The target was a CENP-V/GFA domain-containing protein from Alphaproteobacteria. Its binding site combined exposed nonpolar side chains, several of them prolines, with an acidic loop and the C-terminal tail.

Target sequence: MSDGATLTGGCLCGAVRYQVAEQPMGVVNCHCGQCRRFHGHFGAYITIPRETVAVSDADGALSWYRSSAKARRGFCSRCGSSLFWSGDESDLLDVAAGSLDQPTGLATLRHIHVADKADYYMIDDGLERFPQGAPEPP

The binder was a nanobody with this starting sequence: QLQLVESGGGLVQAGGSMRLSCAASGTIGYDTVGWHRQAPGKQRELVAKIILIYTFYDDSVKGRFTISRDNTKNTVYLQMNSLKVEDTAVYYCAARKGSYSKETYWGQGTQVTVSS

Backbone model:
Amino acid sequence: MSDGATLTGGCLCGAVRYQVAEQPMGVVNCHCGQCRRFHGHFGAYITIPRETVAVSDADGALSWYRSSAKARRGFCSRCGSSLFWSGDESDLLDVAAGSLDQPTGLATLRHIHVADKADYYMIDDGLERFPQGAPEPP
Amino acid sequence: QLQLVESGGGLVQAGGSMRLSCAASGTIGYDTVGWHRQAPGKQRELVAKIILIYTFYDDSVKGRFTISRDNTKNTVYLQMNSLKVEDTAVYYCAARKGSYSKETYWGQGTQVTVSS
């Protein structure tokens, strides 16, 4: 029934909102140490062309933390919500799936960086797991 | 080192169709591939691109051109229909890899000439 639907989302307090003009392929769970610390568990992301994301932030609440030499993590400075991961030279933007408005229609596709997974949980969903990053897409 | 080789160009009458191909040598897995064109005396301009699975087109070709790729053949295609004289240009294939690469790799180009 619905086609071409735009996904929307934002931080907990509503100060930072966004729209996504293209349907994401699904959610990838990243179990690396940085994602664990930044998100409080693991990072669940959709990956989409950055030019398809429109951000509304009239109050300037979107802040960026430079998490590596070539990447930044976006969050709301008012409520702390984790929103984005962004490589400096990338055509892509990773968006925290938990910041999307429900319902999303999305499903988890796979797990990456499971070699760095915390010891307090199990992955039992039967999905593909990669010790490091995922293989290059076809 | 990656090399991109375009083929399929030539002379075609207005209203006709043509398919360009871009074969890549070496490792595949580029997140962004695309076609650009450069008409005489003009700047090179984007015609169409694929980022992951998402396609984007310049407004001047939307509905007439279709970009696709076949990863099993390491090849990117541009199907050009309803060609116009103003589509005359050298067409270049381009590719970029991943979140951390800023390098764009270019082919040598293939001439497309549309006659009235």
């Amino acid at each position: 029934m619905s086609d071409g639907a735009t996904l929307t989302g934002g931080c907990l307090c509503g100060a930072v909102r966004y729209q996504v003009a293209e349907q994401p392929m699904g959610v990838v769970n990243c179990h690396c140490g940085q994602c664990r610390r930044f998100h409080g568990h693991f990072g669940a992301y959709i990956t989409i062309p950055r030019e398809t994301v429109a951000v509304s932030d009239a109050d300037g609440a979107l802040s960026w933390y430079r998490s590596s030499a070539k990447a930044r993590r976006g969050f709301c400075s008012r409520c702390g919500s984790s929103l984005f991961w962004s490589g400096d030279e990338s055509d892509l933007l990773d968006v925290a799936a938990g910041s999307l408005d429900q319902p999303t229609g999305l499903a988890t596709l796979r797990h990456i960086h499971v070699a760095d997974k915390a010891d307090y949980y199990m992955i039992d969903d039967g999905l593909e797991r990669f010790p490091q990053g995922a293989p290059e897409p076809p | 080192q990656l090399q991109l080789v375009e083929s399929g160009g030539g002379l075609v009458q207005a209203g006709g169709s043509m398919r360009l191909s871009c074969a890549a040598s070496g490792t595949i897995g580029y997140d962004t591939v695309g076609w650009h064109r450069q008409a005489p005396g003009k700047q090179r301009e984007l015609v169409a691109k694929i980022i992951l699975i998402y396609t984007f087109y310049d407004d001047s070709v939307k509905g007439r051109f279709t970009i696709s790729r076949d990863n099993t053949k390491n090849t990117v295609y541009l199907q050009m229909n309803s060609l116009k004289v103003e589509d005359t240009a050298v067409y270049y294939c381009a590719a970029r890899k991943g979140s951390y690469s800023k390098e764009t790799y270019w082919g040598q180009g293939t001439q497309v000439t549309v006659s009235s």

Residues are numbered sequentially along each chain, not by an antibody scheme. All structures and outcomes came from predicting and scoring the interface by computer, with nothing measured in an assay.

In the starting model, the binder's CDR2 did much of the work. Ile51, Leu52, Ile53, Tyr54 and Phe56 covered a patch around the target's Met25, Pro49 and Leu92, and the binder's Lys49 formed a salt bridge with target Glu51. Thr32 of CDR1 and Arg96 of CDR3 engaged target Asp91 in the acidic loop. Each variant was built on, and compared with, the best design so far, called the baseline.

The first variant had glutamate in place of Lys102, a CDR3 residue that lay against target Glu89. Predicted affinity was far lower, and the binder could no longer be placed reliably on the target. Reversing the charge beside an acidic loop probably turned attraction into repulsion.

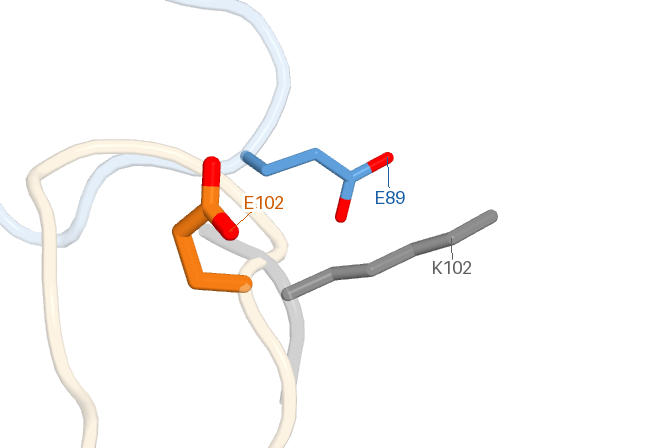
Glutamate (orange) in place of the binder's Lys102 (gray), laid onto the baseline pose beside target Glu89 (blue). These views use one predicted model apiece and draw its polar contacts as dashes; the discussion ignores those that don't recur across predictions.

The next variant combined serine in place of Thr32 with tyrosine in place of Ser99. The threonine had hydrogen-bonded to target Asp91, while the serine only grazed the target's Glu89, Ser90 and Leu92. Computed binding went down sharply, leaving no trustworthy model of the complex. Serine keeps threonine's hydroxyl but lacks its methyl group, and tyrosine may have been too bulky beside the acidic loop; either mutation could have been responsible.

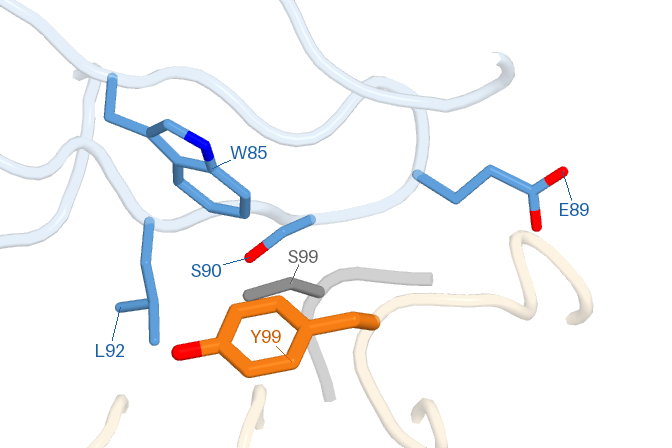
Tyrosine in place of the binder's Ser99, with target Trp85, Glu89, Ser90 and Leu92.

Valine was then tried in place of Tyr54, which rested on the target's Glu22 and Pro49 and hydrogen-bonded to the backbone of its Gln23. Predicted affinity was about the same, and the baseline was kept. The binder adopted a different pose, however, with the valine against target Arg50 and Asp88. A similar result from a different arrangement did not show that the tyrosine was dispensable in the original one.

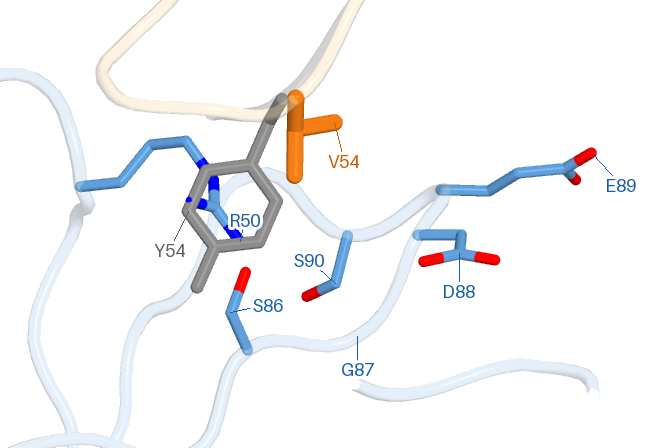
Valine in place of the binder's Tyr54, with the old binder laid onto the new pose near target Arg50, Asp88 and Glu89.

Two CDR2 mutations followed together: valine in place of Leu52, which touched target Leu92, and histidine in place of Phe56, which covered target Pro49, Glu51 and Thr52. This variant underperformed badly in silico, and its position on the target became uncertain. A shorter side chain and a more polar ring could each have weakened the hydrophobic packing, but their effects could not be separated.

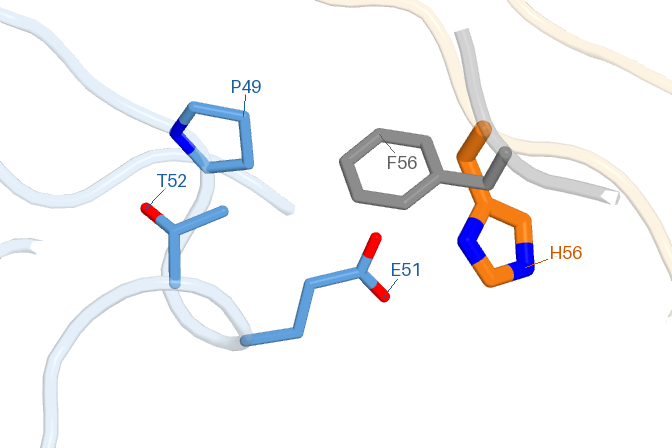
Histidine in place of the binder's Phe56, with target Pro49, Glu51 and Thr52.

In CDR1, tyrosine went in place of Gly29, which had only brushed target Glu136. The predicted effect was neutral, so the mutation was not kept. The new ring lay against Glu136 and Pro137 of the target's tail. Meanwhile, the binder's Tyr54 moved its hydrogen bond from the backbone of target Gln23 to that of Thr47 and touched target Ile48, and the binder's Ile51 lost contact with target Asp91. The gains and losses may have cancelled out.

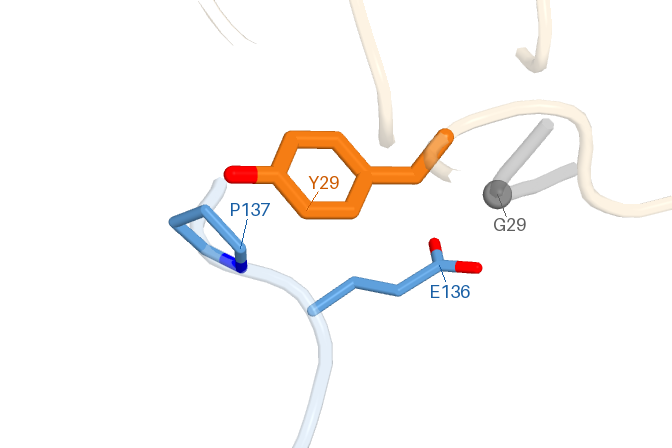
Tyrosine in place of the binder's Gly29, with target Glu136 and Pro137.

Another variant carried just isoleucine in place of Leu52, the CDR2 neighbour of target Leu92. It was far inferior by the score and gave no dependable pose. Leucine and isoleucine are equal in size and both nonpolar, so shape was the likely issue. Isoleucine, like the valine tried earlier, branches right next to the backbone, which this position may not accommodate.

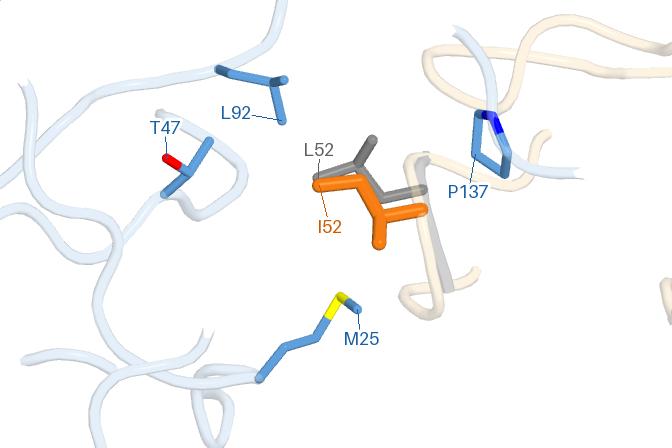
Isoleucine in place of the binder's Leu52, with target Met25, Thr47, Leu92 and Pro137.

Next came histidine in place of Lys97, a CDR3 residue with no persistent contact to the target. Predicted affinity was higher, and this variant became the baseline. The histidine made no lasting contact either, but the binder's Leu52 now reached target Pro137. An indirect adjustment of the loops was possible, though contacts at the mutated position did not explain the gain.

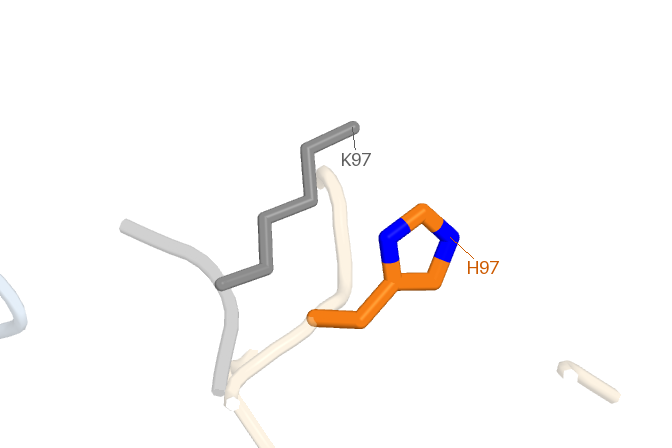
Histidine in place of the binder's Lys97, with the old binder laid onto the new pose and no target residue near enough to draw.

On that background, aspartate in place of Thr32 was paired with histidine in place of Phe56. The threonine still hydrogen-bonded to target Asp91, and the phenylalanine sat on target Pro49 and Thr52. The predicted effect was strongly negative, and no credible arrangement of the chains emerged. Aspartate would have set a negative charge beside target Asp91, a plausible cause. Still, neither position was ever mutated alone, so the share of each stayed unknown.

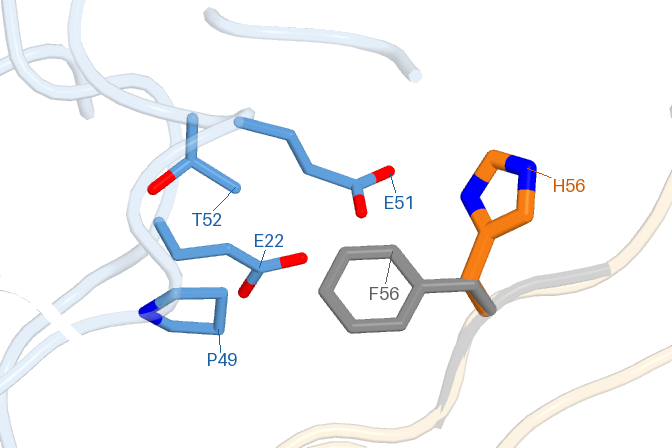
Histidine in place of the binder's Phe56, laid onto the baseline pose with target Glu22, Pro49, Glu51 and Thr52.

The following variant altered adjacent CDR1 residues, with tryptophan in place of Tyr30 and leucine in place of Asp31. The tyrosine had leaned on target Pro137, whereas the aspartate had no regular partner. Computed binding went up, and both mutations were carried forward. The tryptophan lay against target Glu136 and Pro137 and hydrogen-bonded to the backbone of target Ala134 and Pro135. Its broad ring and NH donor plausibly suited a proline-rich tail with exposed carbonyls. The leucine stayed clear of the target, although removing a negative charge near an acidic site may also have helped.

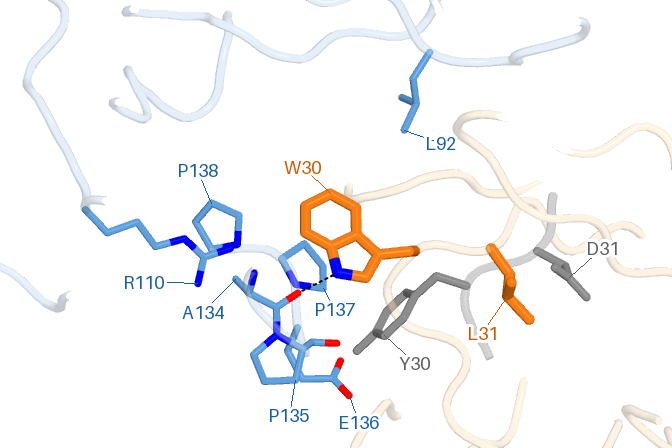
Tryptophan and leucine in place of the binder's Tyr30 and Asp31, with target Leu92, Arg110 and Ala134 through Pro138.

Proline in place of Thr55 was then combined with lysine in place of His97, restoring the original residue there. The threonine had no consistent contact with the target, and the histidine only skimmed target Asp91. This variant outperformed the baseline in silico and replaced it. Lys97 now touched target Ser90, the binder's Gly98 formed a backbone-to-backbone hydrogen bond with target Glu89, and the binder's Ser99 bonded to target Asp91 through both backbone and side chain. The binder's Arg96 lost its salt bridge to that aspartate.

The new hydrogen bonds probably outweighed this loss. Proline made no steady contact but may have stiffened CDR2. Since histidine had beaten lysine earlier, either the proline supplied the gain or the preference at position 97 depended on the surrounding sequence.

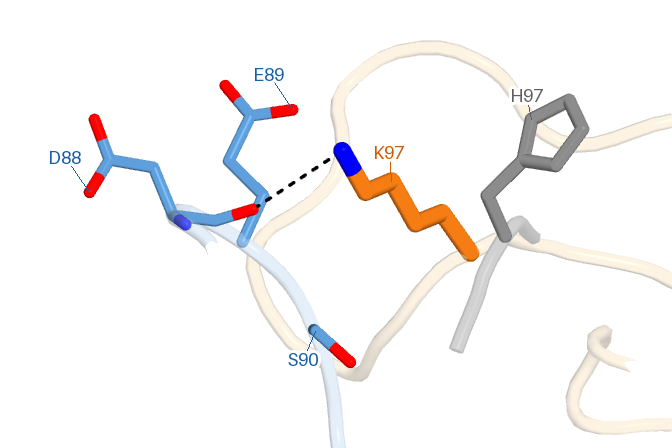
Lysine in place of the binder's His97, with target Asp88, Glu89 and Ser90.

The next mutation put phenylalanine in place of Ile51, which nestled among the target's Pro49, Asp91 and Leu92. Predicted affinity was much lower, with no reliable pose to inspect. The isoleucine probably filled a confined space that could not take a larger, rigid ring.

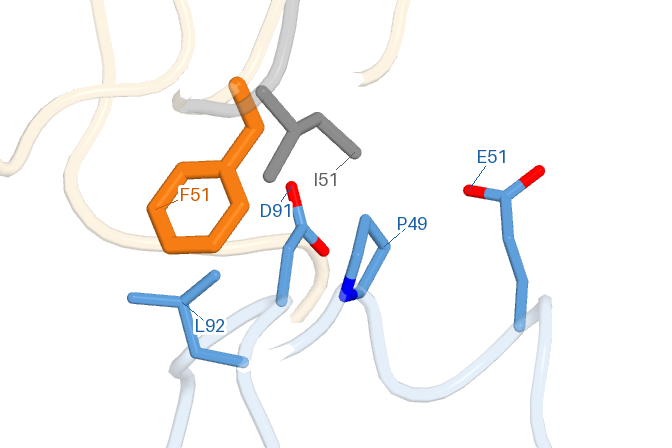
Phenylalanine in place of the binder's Ile51, laid onto the baseline pose with target Pro49, Glu51, Asp91 and Leu92.

Smaller side chains were tried too: valine in place of that same Ile51, and asparagine in place of Phe56, whose ring spanned target Pro49, Glu51 and Thr52. The pair had a large negative predicted effect. The pose shifted, with the valine still touching target Pro49 and Leu92 but no longer Asp91, and the asparagine scarcely reaching target Glu51. Loss of the aromatic cover over the proline was a likely cause, though trimming the isoleucine may have contributed.

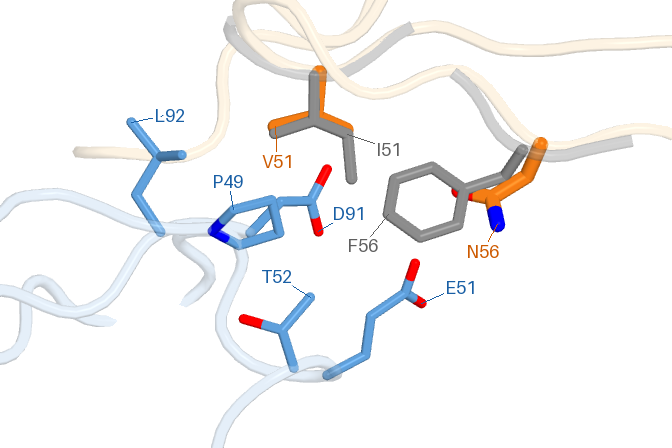
Valine and asparagine in place of the binder's Ile51 and Phe56, with target Pro49, Glu51, Thr52, Asp91 and Leu92.

A further variant had phenylalanine in place of Ile53, which contacted target Met25, and serine in place of Lys97, which contacted target Ser90. It was inferior by the score. The phenylalanine kept the methionine contact, but the serine found no stable partner, and the hydrogen bonds from the binder's Gly98 and Ser99 to the acidic loop vanished. Earlier contacts returned: binder Arg96 with target Asp91, binder Tyr100 with target Lys70, and binder Lys102 with target Glu89. This suggested that lysine supported the newer CDR3 arrangement in this background, although a cost from the phenylalanine could not be excluded.

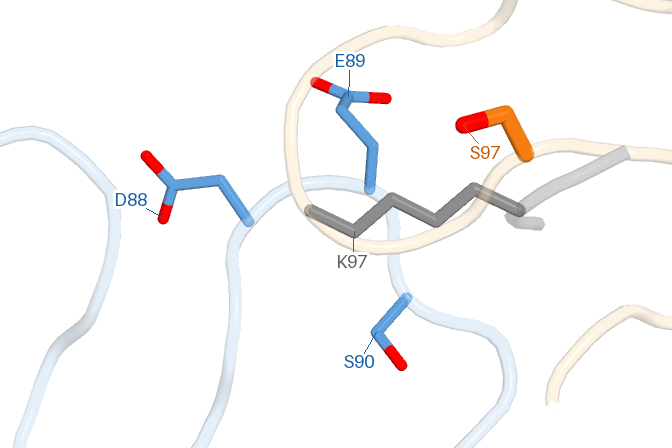
Serine in place of the binder's Lys97, with target Asp88, Glu89 and Ser90.

Aspartate in place of Trp30 was tested alongside arginine in place of Lys97. The tryptophan had touched target Leu92, Glu136 and Pro137 while bonding to the tail's backbone, and the lysine had rested on target Ser90. Computed binding went down steeply. In a shifted pose, the arginine met target Glu89, and the aspartate sat close to the similarly charged target Glu136. Repulsion and the missing ring could account for the drop, leaving the arginine's own effect unclear.

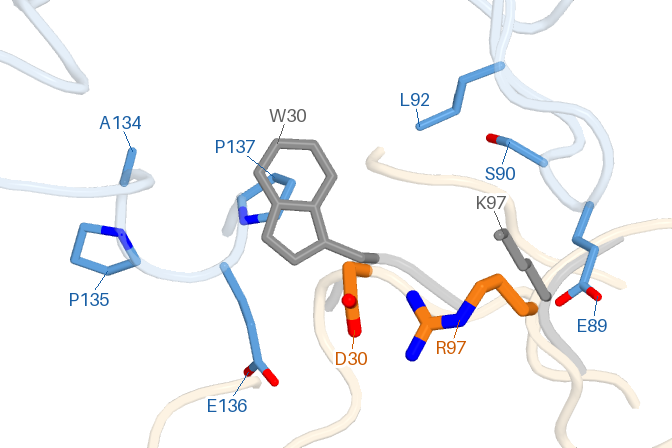
Aspartate and arginine in place of the binder's Trp30 and Lys97, with target Glu89, Ser90, Leu92 and Ala134 through Pro137.

Asparagine in place of Trp30, with no other mutation, altered the same contact with the target's Leu92 and tail. The variant underperformed in silico by a wide margin. The backbones of the binder's Asn30 and Gly29 hydrogen-bonded to target Glu136, but binder Leu52 lost target Thr47 and Pro137, and binder Gly98 lost its bond to target Glu89. Because even an uncharged replacement was costly, the tryptophan itself appeared to matter, perhaps by holding the tail against the rest of the interface.

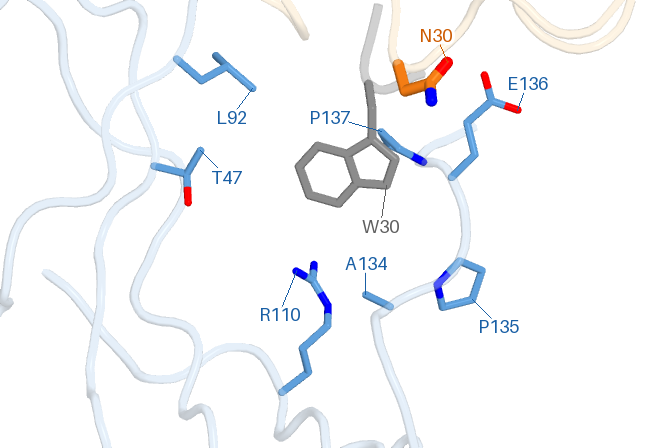
Asparagine in place of the binder's Trp30, with target Thr47, Leu92, Arg110 and Ala134 through Pro137.

The best design overall carried tryptophan in place of Tyr30, leucine in place of Asp31 and proline in place of Thr55, with position 97 back at lysine. Its predicted affinity was far higher than that of the starting nanobody, and its interface was modelled with confidence.

Final sequence: QLQLVESGGGLVQAGGSMRLSCAASGTIGWLTVGWHRQAPGKQRELVAKIILIYPFYDDSVKGRFTISRDNTKNTVYLQMNSLKVEDTAVYYCAARKGSYSKETYWGQGTQVTVSS

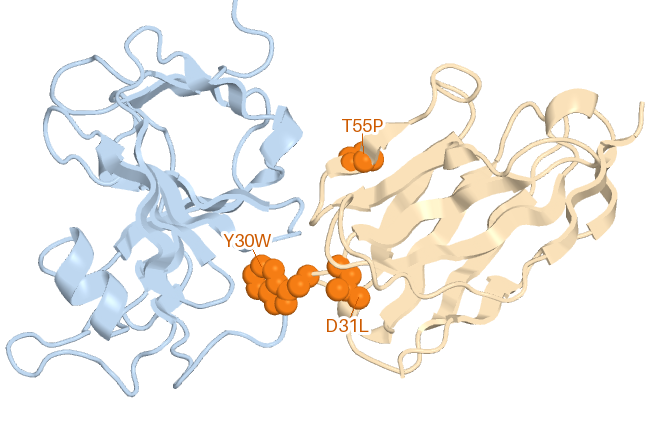
The final complex, with the target in pale blue, the binder in pale orange and the side chains that differ from the start as orange spheres.

For this target, the predictions favored a closely fitted hydrophobic CDR2. That meant Ile51 between the target's Pro49 and Leu92, leucine specifically at position 52, a nonpolar residue at 53 against target Met25, and Phe56 over target Pro49. Tyr54 and the Lys49 salt bridge to target Glu51 bordered this patch, though the need for neither was established. In CDR1, they favored tryptophan at position 30 against the target's tail, with Thr32 retained as a hydrogen-bond partner for target Asp91. In CDR3, the preferred arrangement laid Lys97, Gly98 and Ser99 along the acidic loop, with the two small residues supplying hydrogen bonds. Leu31 and Pro55 accompanied gains, but their individual roles were untested.

The predictions argued against acidic residues facing the target's Glu89, Asp91 or Glu136, small polar residues at binder position 30, an aromatic ring at 51 and branching next to the backbone at 52. Less certainly, since they were seen only in combination, polar replacements for Phe56 and added bulk at position 99 were also changes to avoid.